Side-chain swaps in a minibinder against a halobacterial OB-fold protein

The target is a Zn-ribbon domain-containing OB-fold protein from Halobacteria, or possibly one domain of it.

Target sequence: MRSKPRDDGYDDLLDAAEAGEAYYLACENGHGSLPPRRSCPHCGSPELSEEPLPESGTVETYTTTQIAAPSFSAKTPYMTAVADFGPVRVTGIVRADPEEISVGMRVGLAVGRNTMTGNRMLTFHPR

Starting binder sequence: GRYSDYVYVILQLSPDNPQVVRVPRRDILNLKEPLKVEVESEGNITAVFRKEGDRIFLETYLNGELISRSEIIIQ

In silico complex, binder last:
């Protein structure tokens, strides 16, 4: 199994998040976005700046995956969530017991590793 | 946009790089028949929303083969 090549935008975000300096990109027109791109996905502006990501977000949707093909290199069941951090929505793997997760729950952002691949990924934990 | 008019749902292509699709909230809440959602990707990926009682499921197909089934919890 081969680790994926470095993606400067995404891996730079992961580096920052591990250092406690997670960020999102703000465009000149006030839109926040992630993952990092060269232009704003909402308006196309190339004028982007890094802004500190708020310390916590609110879970809007989560999913529990019961079945996954072996080609996804994932151990089931696992949970993912979309959390609203205010200026931006962030997707990540939920690091909590199924009984602890709920829509409306506050979560903090961290970086974890997929035990099957060793690849880093964004994770959520209860706050 | 009016974010409350949409549900942001995770497409389970990989735990390492999940993708998000946006679906009108009323389409999900009033689901009568399975709903196929076009996925912008390099492959033949189909996402199908299916309601079973009060529970909502997302089934993801690659080249016609079911590769993931997830229960979706929304507000």
């Amino acid at each position: 199994m081969r680790s994926k090549p470095r993606d400067d935008g995404y891996d730079d975000l992961l580096d920052a998040a591990e250092a406690g300096e997670a960020y999102y990109l703000a465009c000149e027109n006030g839109h926040g976005s992630l993952p990092p791109r060269r232009s704003c996905p909402h308006c196309g502006s190339p004028e982007l700046s890094e802004e500190p990501l708020p310390e916590s977000g609110t879970v809007e949707t989560y999913t529990t995956t019961q079945i996954a093909a072996p080609s996804f290199s994932a151990k089931t069941p696992y949970m993912t969530a979309v959390a609203d951090f205010g200026p931006v929505r962030v997707t990540g793997i939920v690091r909590a017991d199924p009984e602890e997760i709920s829509v409306g729950m506050r979560v903090g952002l961290a970086v974890g590793r997929n035990t099957m691949t060793g690849n880093r990924m964004l994770t959520f934990h209860p706050r | 946009g009016r974010y409350s008019d949409y549900v942001y749902v995770i497409l389970q292509l990989s735990p390492d790089n999940p993708q998000v699709v946006r679906v009108p909230r009323r389409d999900i809440l009033n689901l009568k028949e399975p709903l196929k959602v076009e996925v912008e990707s390099e492959g033949n990926i189909t996402a199908v929303f299916r309601k079973e009682g009060d529970r909502i499921f997302l089934e993801t197909y690659l080249n016609g083969e079911l590769i993931s089934r997830s229960e979706i919890i929304i507000q």

All structures and outcomes here are computed predictions, and none is measured in an assay.

The first mutant swaps Y to H at position 8, I to K at position 10 and S to Q at position 14. Predicted binding is reduced. In the parent sequence, binder Y8 lies against target V82 and R89, I10 rests on target T80, A81, V82 and T91, and loop residue S14 grazes target F72. The mutant cannot be placed reliably. A charged lysine may suit the largely nonpolar patch under position 10 poorly, but the swaps are not separated.

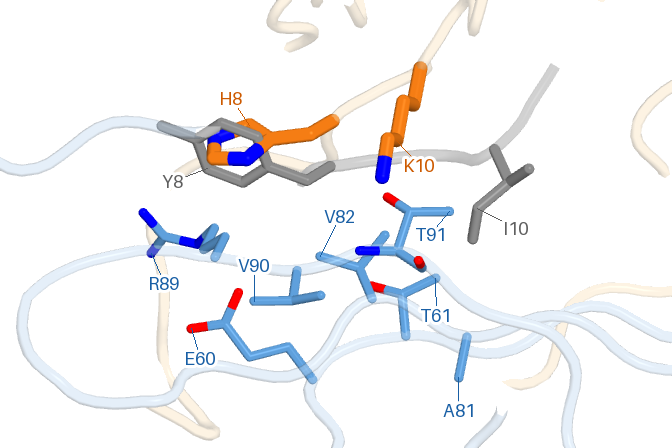
Y to H at position 8 and I to K at position 10, overlaid on the parent pose near target T61, V82, R89 and T91, with old side chains gray, new ones orange and target residues blue. These views use one predicted model apiece and draw its polar contacts as dashes; the text goes by what most predictions agree on, which may be fewer bonds.

Swapping N to R at position 17 leaves predicted binding unchanged. The loop asparagine has no consistent partner, while the arginine reaches target Y10, apparently to little effect. The starting design remains the parent sequence.

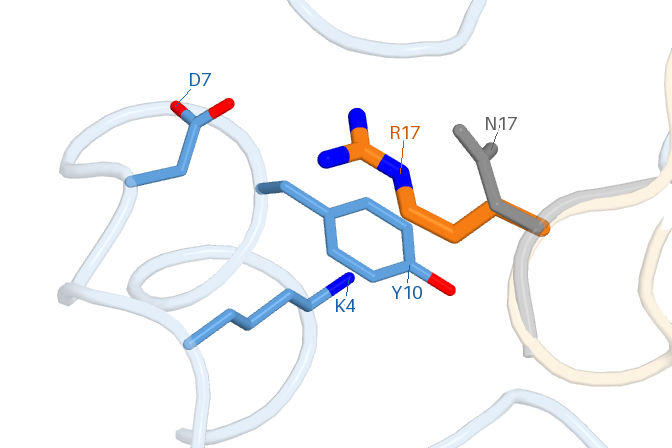
N to R at position 17, with target K4, D7 and Y10.

With D to T at position 16, E to N at position 71 and Q to L at position 75, the mutant is a poorer predicted binder. Binder D16 normally hydrogen-bonds to target N114, T117 and N119, E71 pairs its backbone with target T64, and Q75 touches target V103. No dependable complex emerges, so the responsible swap is unclear.

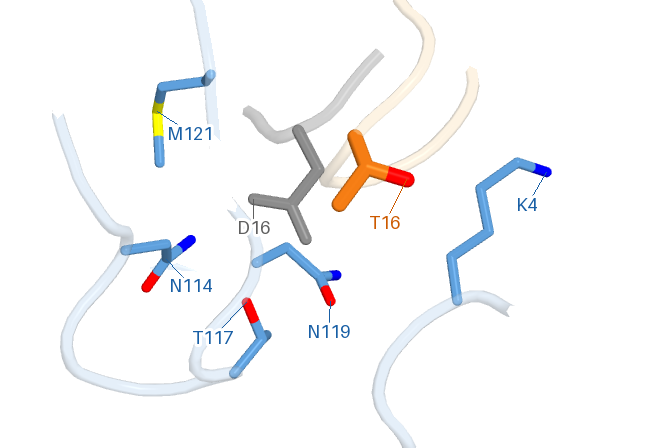
D to T at position 16, with target N114, T117 and N119.

Another mutant combines N to R at position 17, P to L at position 18 and I to L at position 67. Predicted binding is much stronger, and this becomes the parent sequence. Binder P18 only brushes target T91, whereas L18 packs against target M121, a plausible hydrophobic gain. Binder L67 keeps the backbone bond to target A69 and the contact with F72, and binder P15 gains a backbone bond to target N114. R17 has no stable partner here and is neutral alone, which points toward the leucines without singling out either.

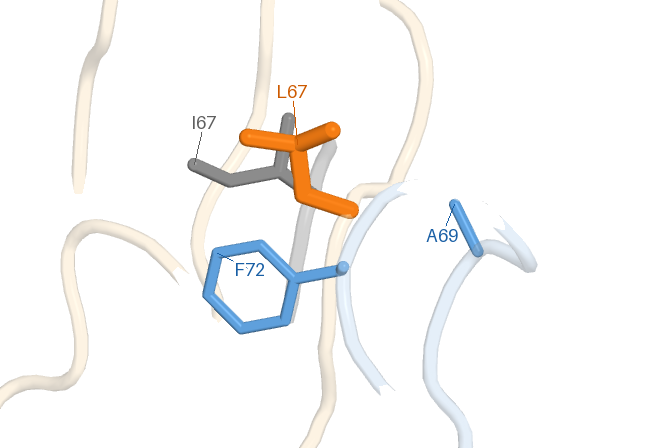
I to L at position 67, with target A69 and F72.

Swapping V to I at position 7, Y to Q at position 8 and P to Y at position 15 is predicted to be damaging. Binder I7 packs on target T61, Q8 keeps the backbone bond to T61 but trades R89 for V82, and Y15 adds target S71 and T117 while losing the bond to N114. The added contacts may not offset the loss of the aromatic ring at 8 or the rigid proline at 15.

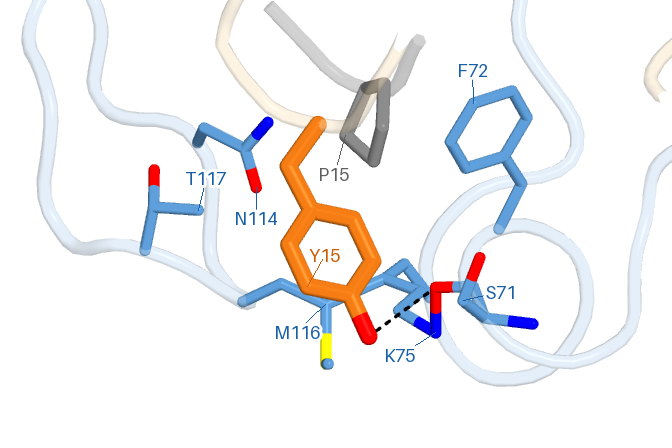
P to Y at position 15, with target S71, F72, N114, M116 and T117.

The pair S to T at position 14 and D to A at position 16 is predicted to be tolerated, though it is not retained. Binder T14 loses a marginal contact with target F72, and A16 gives up the hydrogen bonds to target N114, T117 and N119. This polar network therefore seems dispensable, perhaps because water can satisfy the same groups.

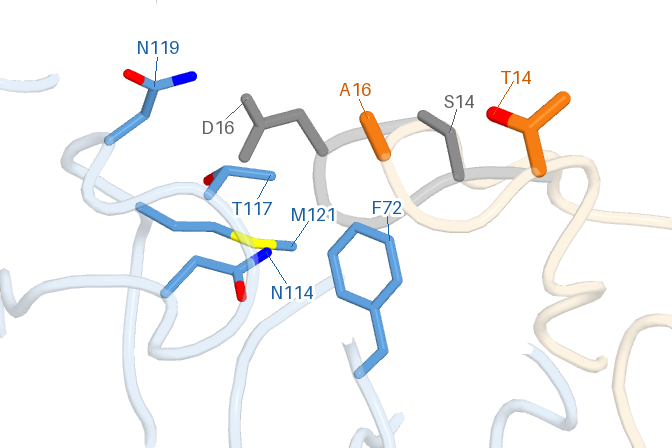
S to T at position 14 and D to A at position 16, with target F72, N114, T117 and N119.

For S to K at position 70 with E to D at position 71, predicted binding is sharply reduced. Both lie in the binder's fifth strand, where S70 hydrogen-bonds to target T65 and E71 pairs with the backbone of target T64. The mutant has no reliable docked position. Lysine may crowd the serine's site and aspartate generally favors strands less than glutamate, so either could disturb the pairing.

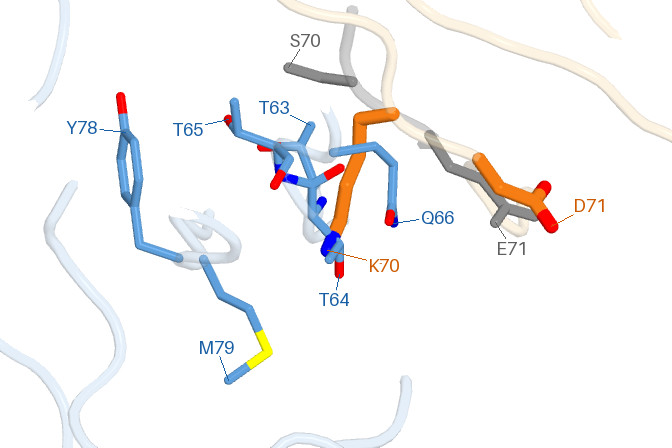
S to K at position 70 and E to D at position 71, overlaid on the parent pose beside target T63, T64, T65 and Q66.

A mutant with I to H at position 73 and I to F at position 74 is a better predicted binder and becomes the parent sequence. Like the isoleucine, binder H73 bonds to the backbone of target Y62 and packs against that residue. F74 replaces packing on target T61 with light contacts to E60, T61 and V103. An imidazole may suit the neighboring tyrosine, but the contacts do not clearly explain the gain.

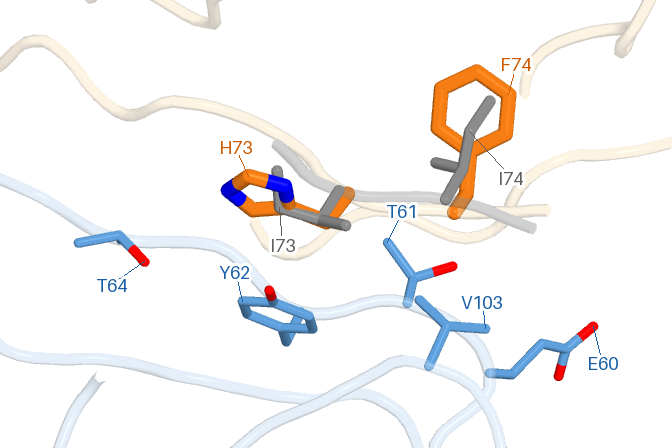
I to H at position 73 and I to F at position 74, with target E60, T61, Y62 and V103.

Predicted binding is unchanged by S to G at position 4. The loop serine only skims target E60 and R89, so little is lost when glycine makes no lasting contact. The parent sequence keeps S4.

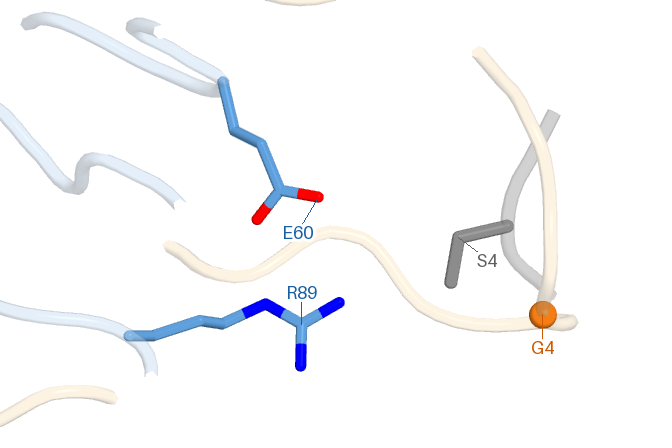
S to G at position 4, with target E60 and R89.

The swap of L to F at position 67 is predicted to be tolerated. The binder side chain moves from target F72 to target I67, and its backbone bond shifts from A69 to A68. One hydrophobic contact seems to substitute for another, and leucine stays.

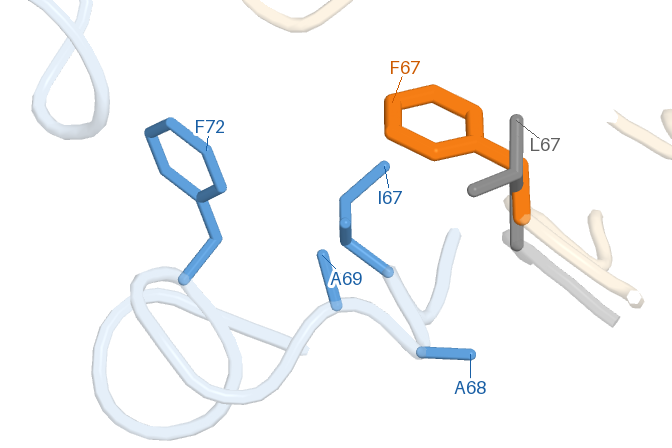
L to F at position 67, with target I67, A68, A69 and F72.

With I to Y at position 10, predicted binding is weaker. The tyrosine, in the binder's first strand, retains target T80 and T91 but loses A81 and V82. Its bulky ring probably cannot settle into the patch that isoleucine covers.

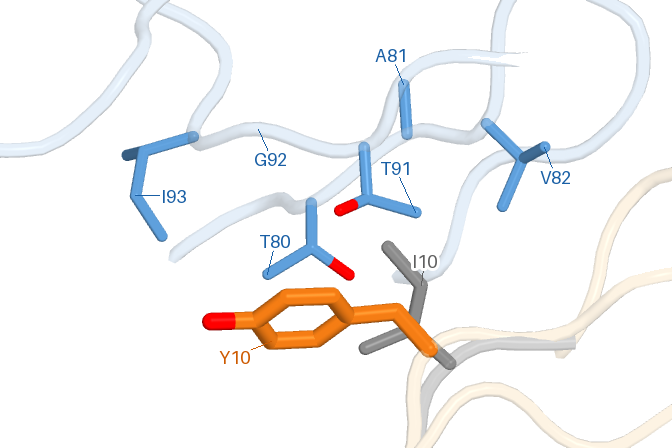
I to Y at position 10, with target T80, A81, V82 and T91.

Combining L to Q at position 67 with I to G at position 72 gives a far poorer predicted binder. Binder Q67 keeps the backbone bond to target A69 but no longer packs on F72, and G72 scarcely reaches target Y62 and T63. Binder S70 also loses its packing on target T65. Both swaps remove hydrophobic surface, and glycine may loosen the strand, but their shares are unknown.

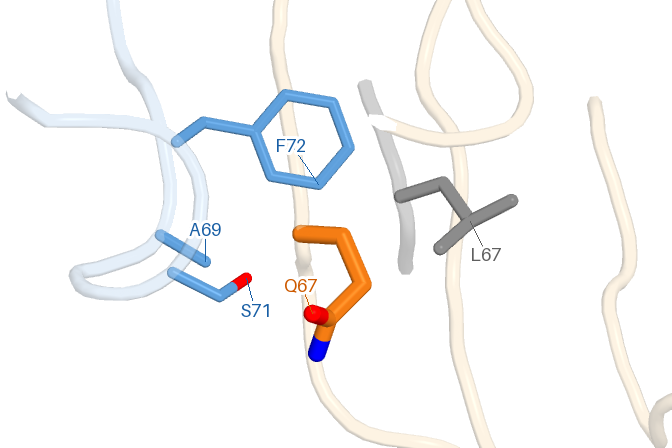
L to Q at position 67, with target A69, S71 and F72.

Swapping I to P at position 10 is predicted to be advantageous, and the mutant becomes the parent sequence. Proline keeps target T80, A81 and V82, gives up T91 and adds T61 and T63. Binder L18 now covers T91, although L67 loses its backbone bond to target A69. Proline often disrupts strands, but here its compact, nonpolar ring appears to fit where tyrosine does not.

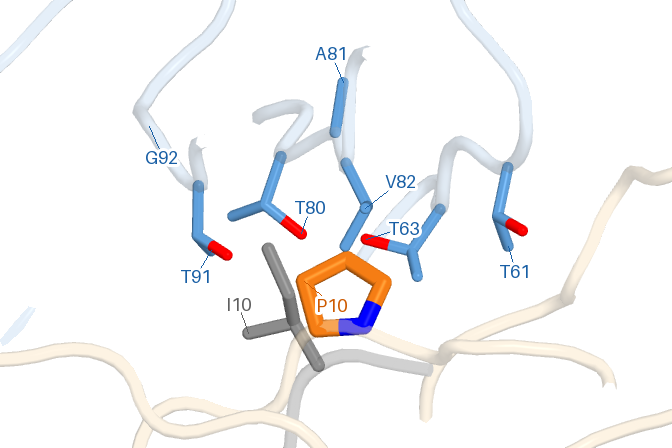
I to P at position 10, with target T61, T63, T80, A81, V82 and T91.

Together, V to I at position 21 and I to L at position 72 leave predicted binding unchanged. Neither residue at binder position 21 engages the target, and L72, much like I72, only grazes the target strand around T61 and Y62. These conservative swaps are not carried forward.

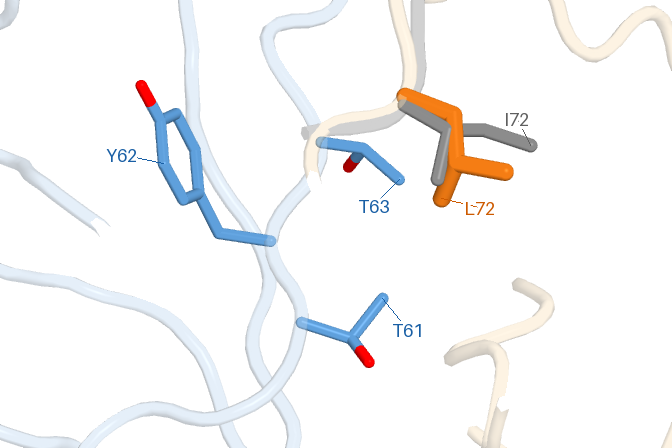
I to L at position 72, with target T61, Y62 and T63.

Shortening Q to N at position 75 is predicted to be tolerated. Either amide at the binder's C terminus contacts target V103, and the parent sequence keeps glutamine.

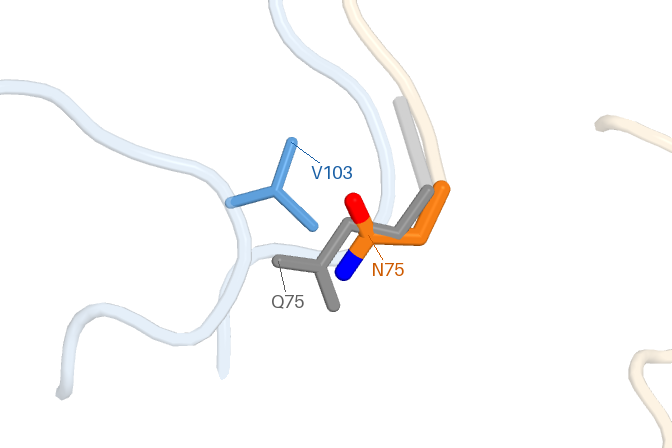
Q to N at position 75, with target V103.

For I to L at position 72 alone, predicted binding is also unchanged. Leucine sits more firmly on target T61, and binder L67 regains its bond to target A69, while other contacts lapse. The two aliphatic side chains appear interchangeable, and isoleucine stays.

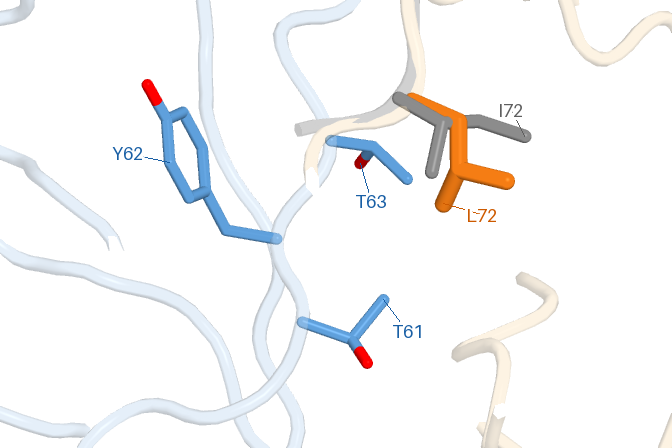
I to L at position 72 on its own, with target T61, Y62 and T63.

The best design carries P10, R17, L18, L67, H73 and F74, and is a much better predicted binder than the start. In its modelled complex, binder R17 forms a salt bridge with target D7 but also lies near the like charge of K4.

Final binder sequence: GRYSDYVYVPLQLSPDRLQVVRVPRRDILNLKEPLKVEVESEGNITAVFRKEGDRIFLETYLNGELLSRSEIHFQ

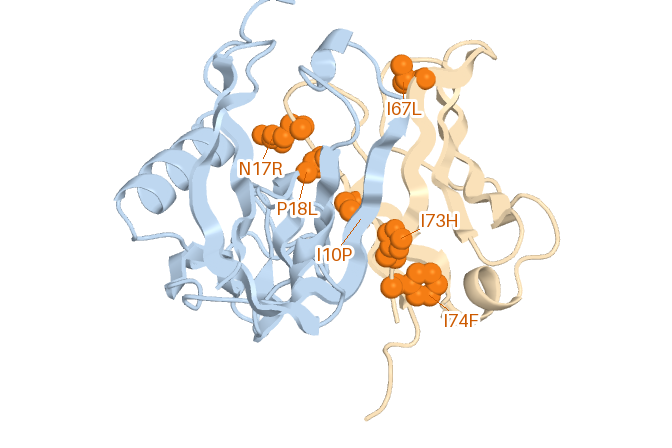
The whole final complex, with the target pale blue, the binder pale orange and side chains that differ from the start as orange spheres.

The predictions favor a binder whose residues 69 to 73 pair as a strand with the target stretch from Y62 to I67. The best design has a small hydrogen-bonding serine at 70, an aliphatic residue at 72, a hydrophobic one at 67 and, as a pair, H73 and F74. Binder position 10 suits a compact nonpolar side chain over target T80 to V82, with proline the best tried. L18 supplies hydrophobic packing on target T91 to I93 and M121, and Y8 and P15 are worth keeping. Positions 4, 17, 21 and 75 accept modest or peripheral changes, and the hydrogen bonds of D16 appear optional. The predictions disfavor a bulky ring at 10 and, on evidence from combined swaps only, lysine at 10 or 70, aspartate or asparagine at 71, glutamine at 67 and glycine at 72.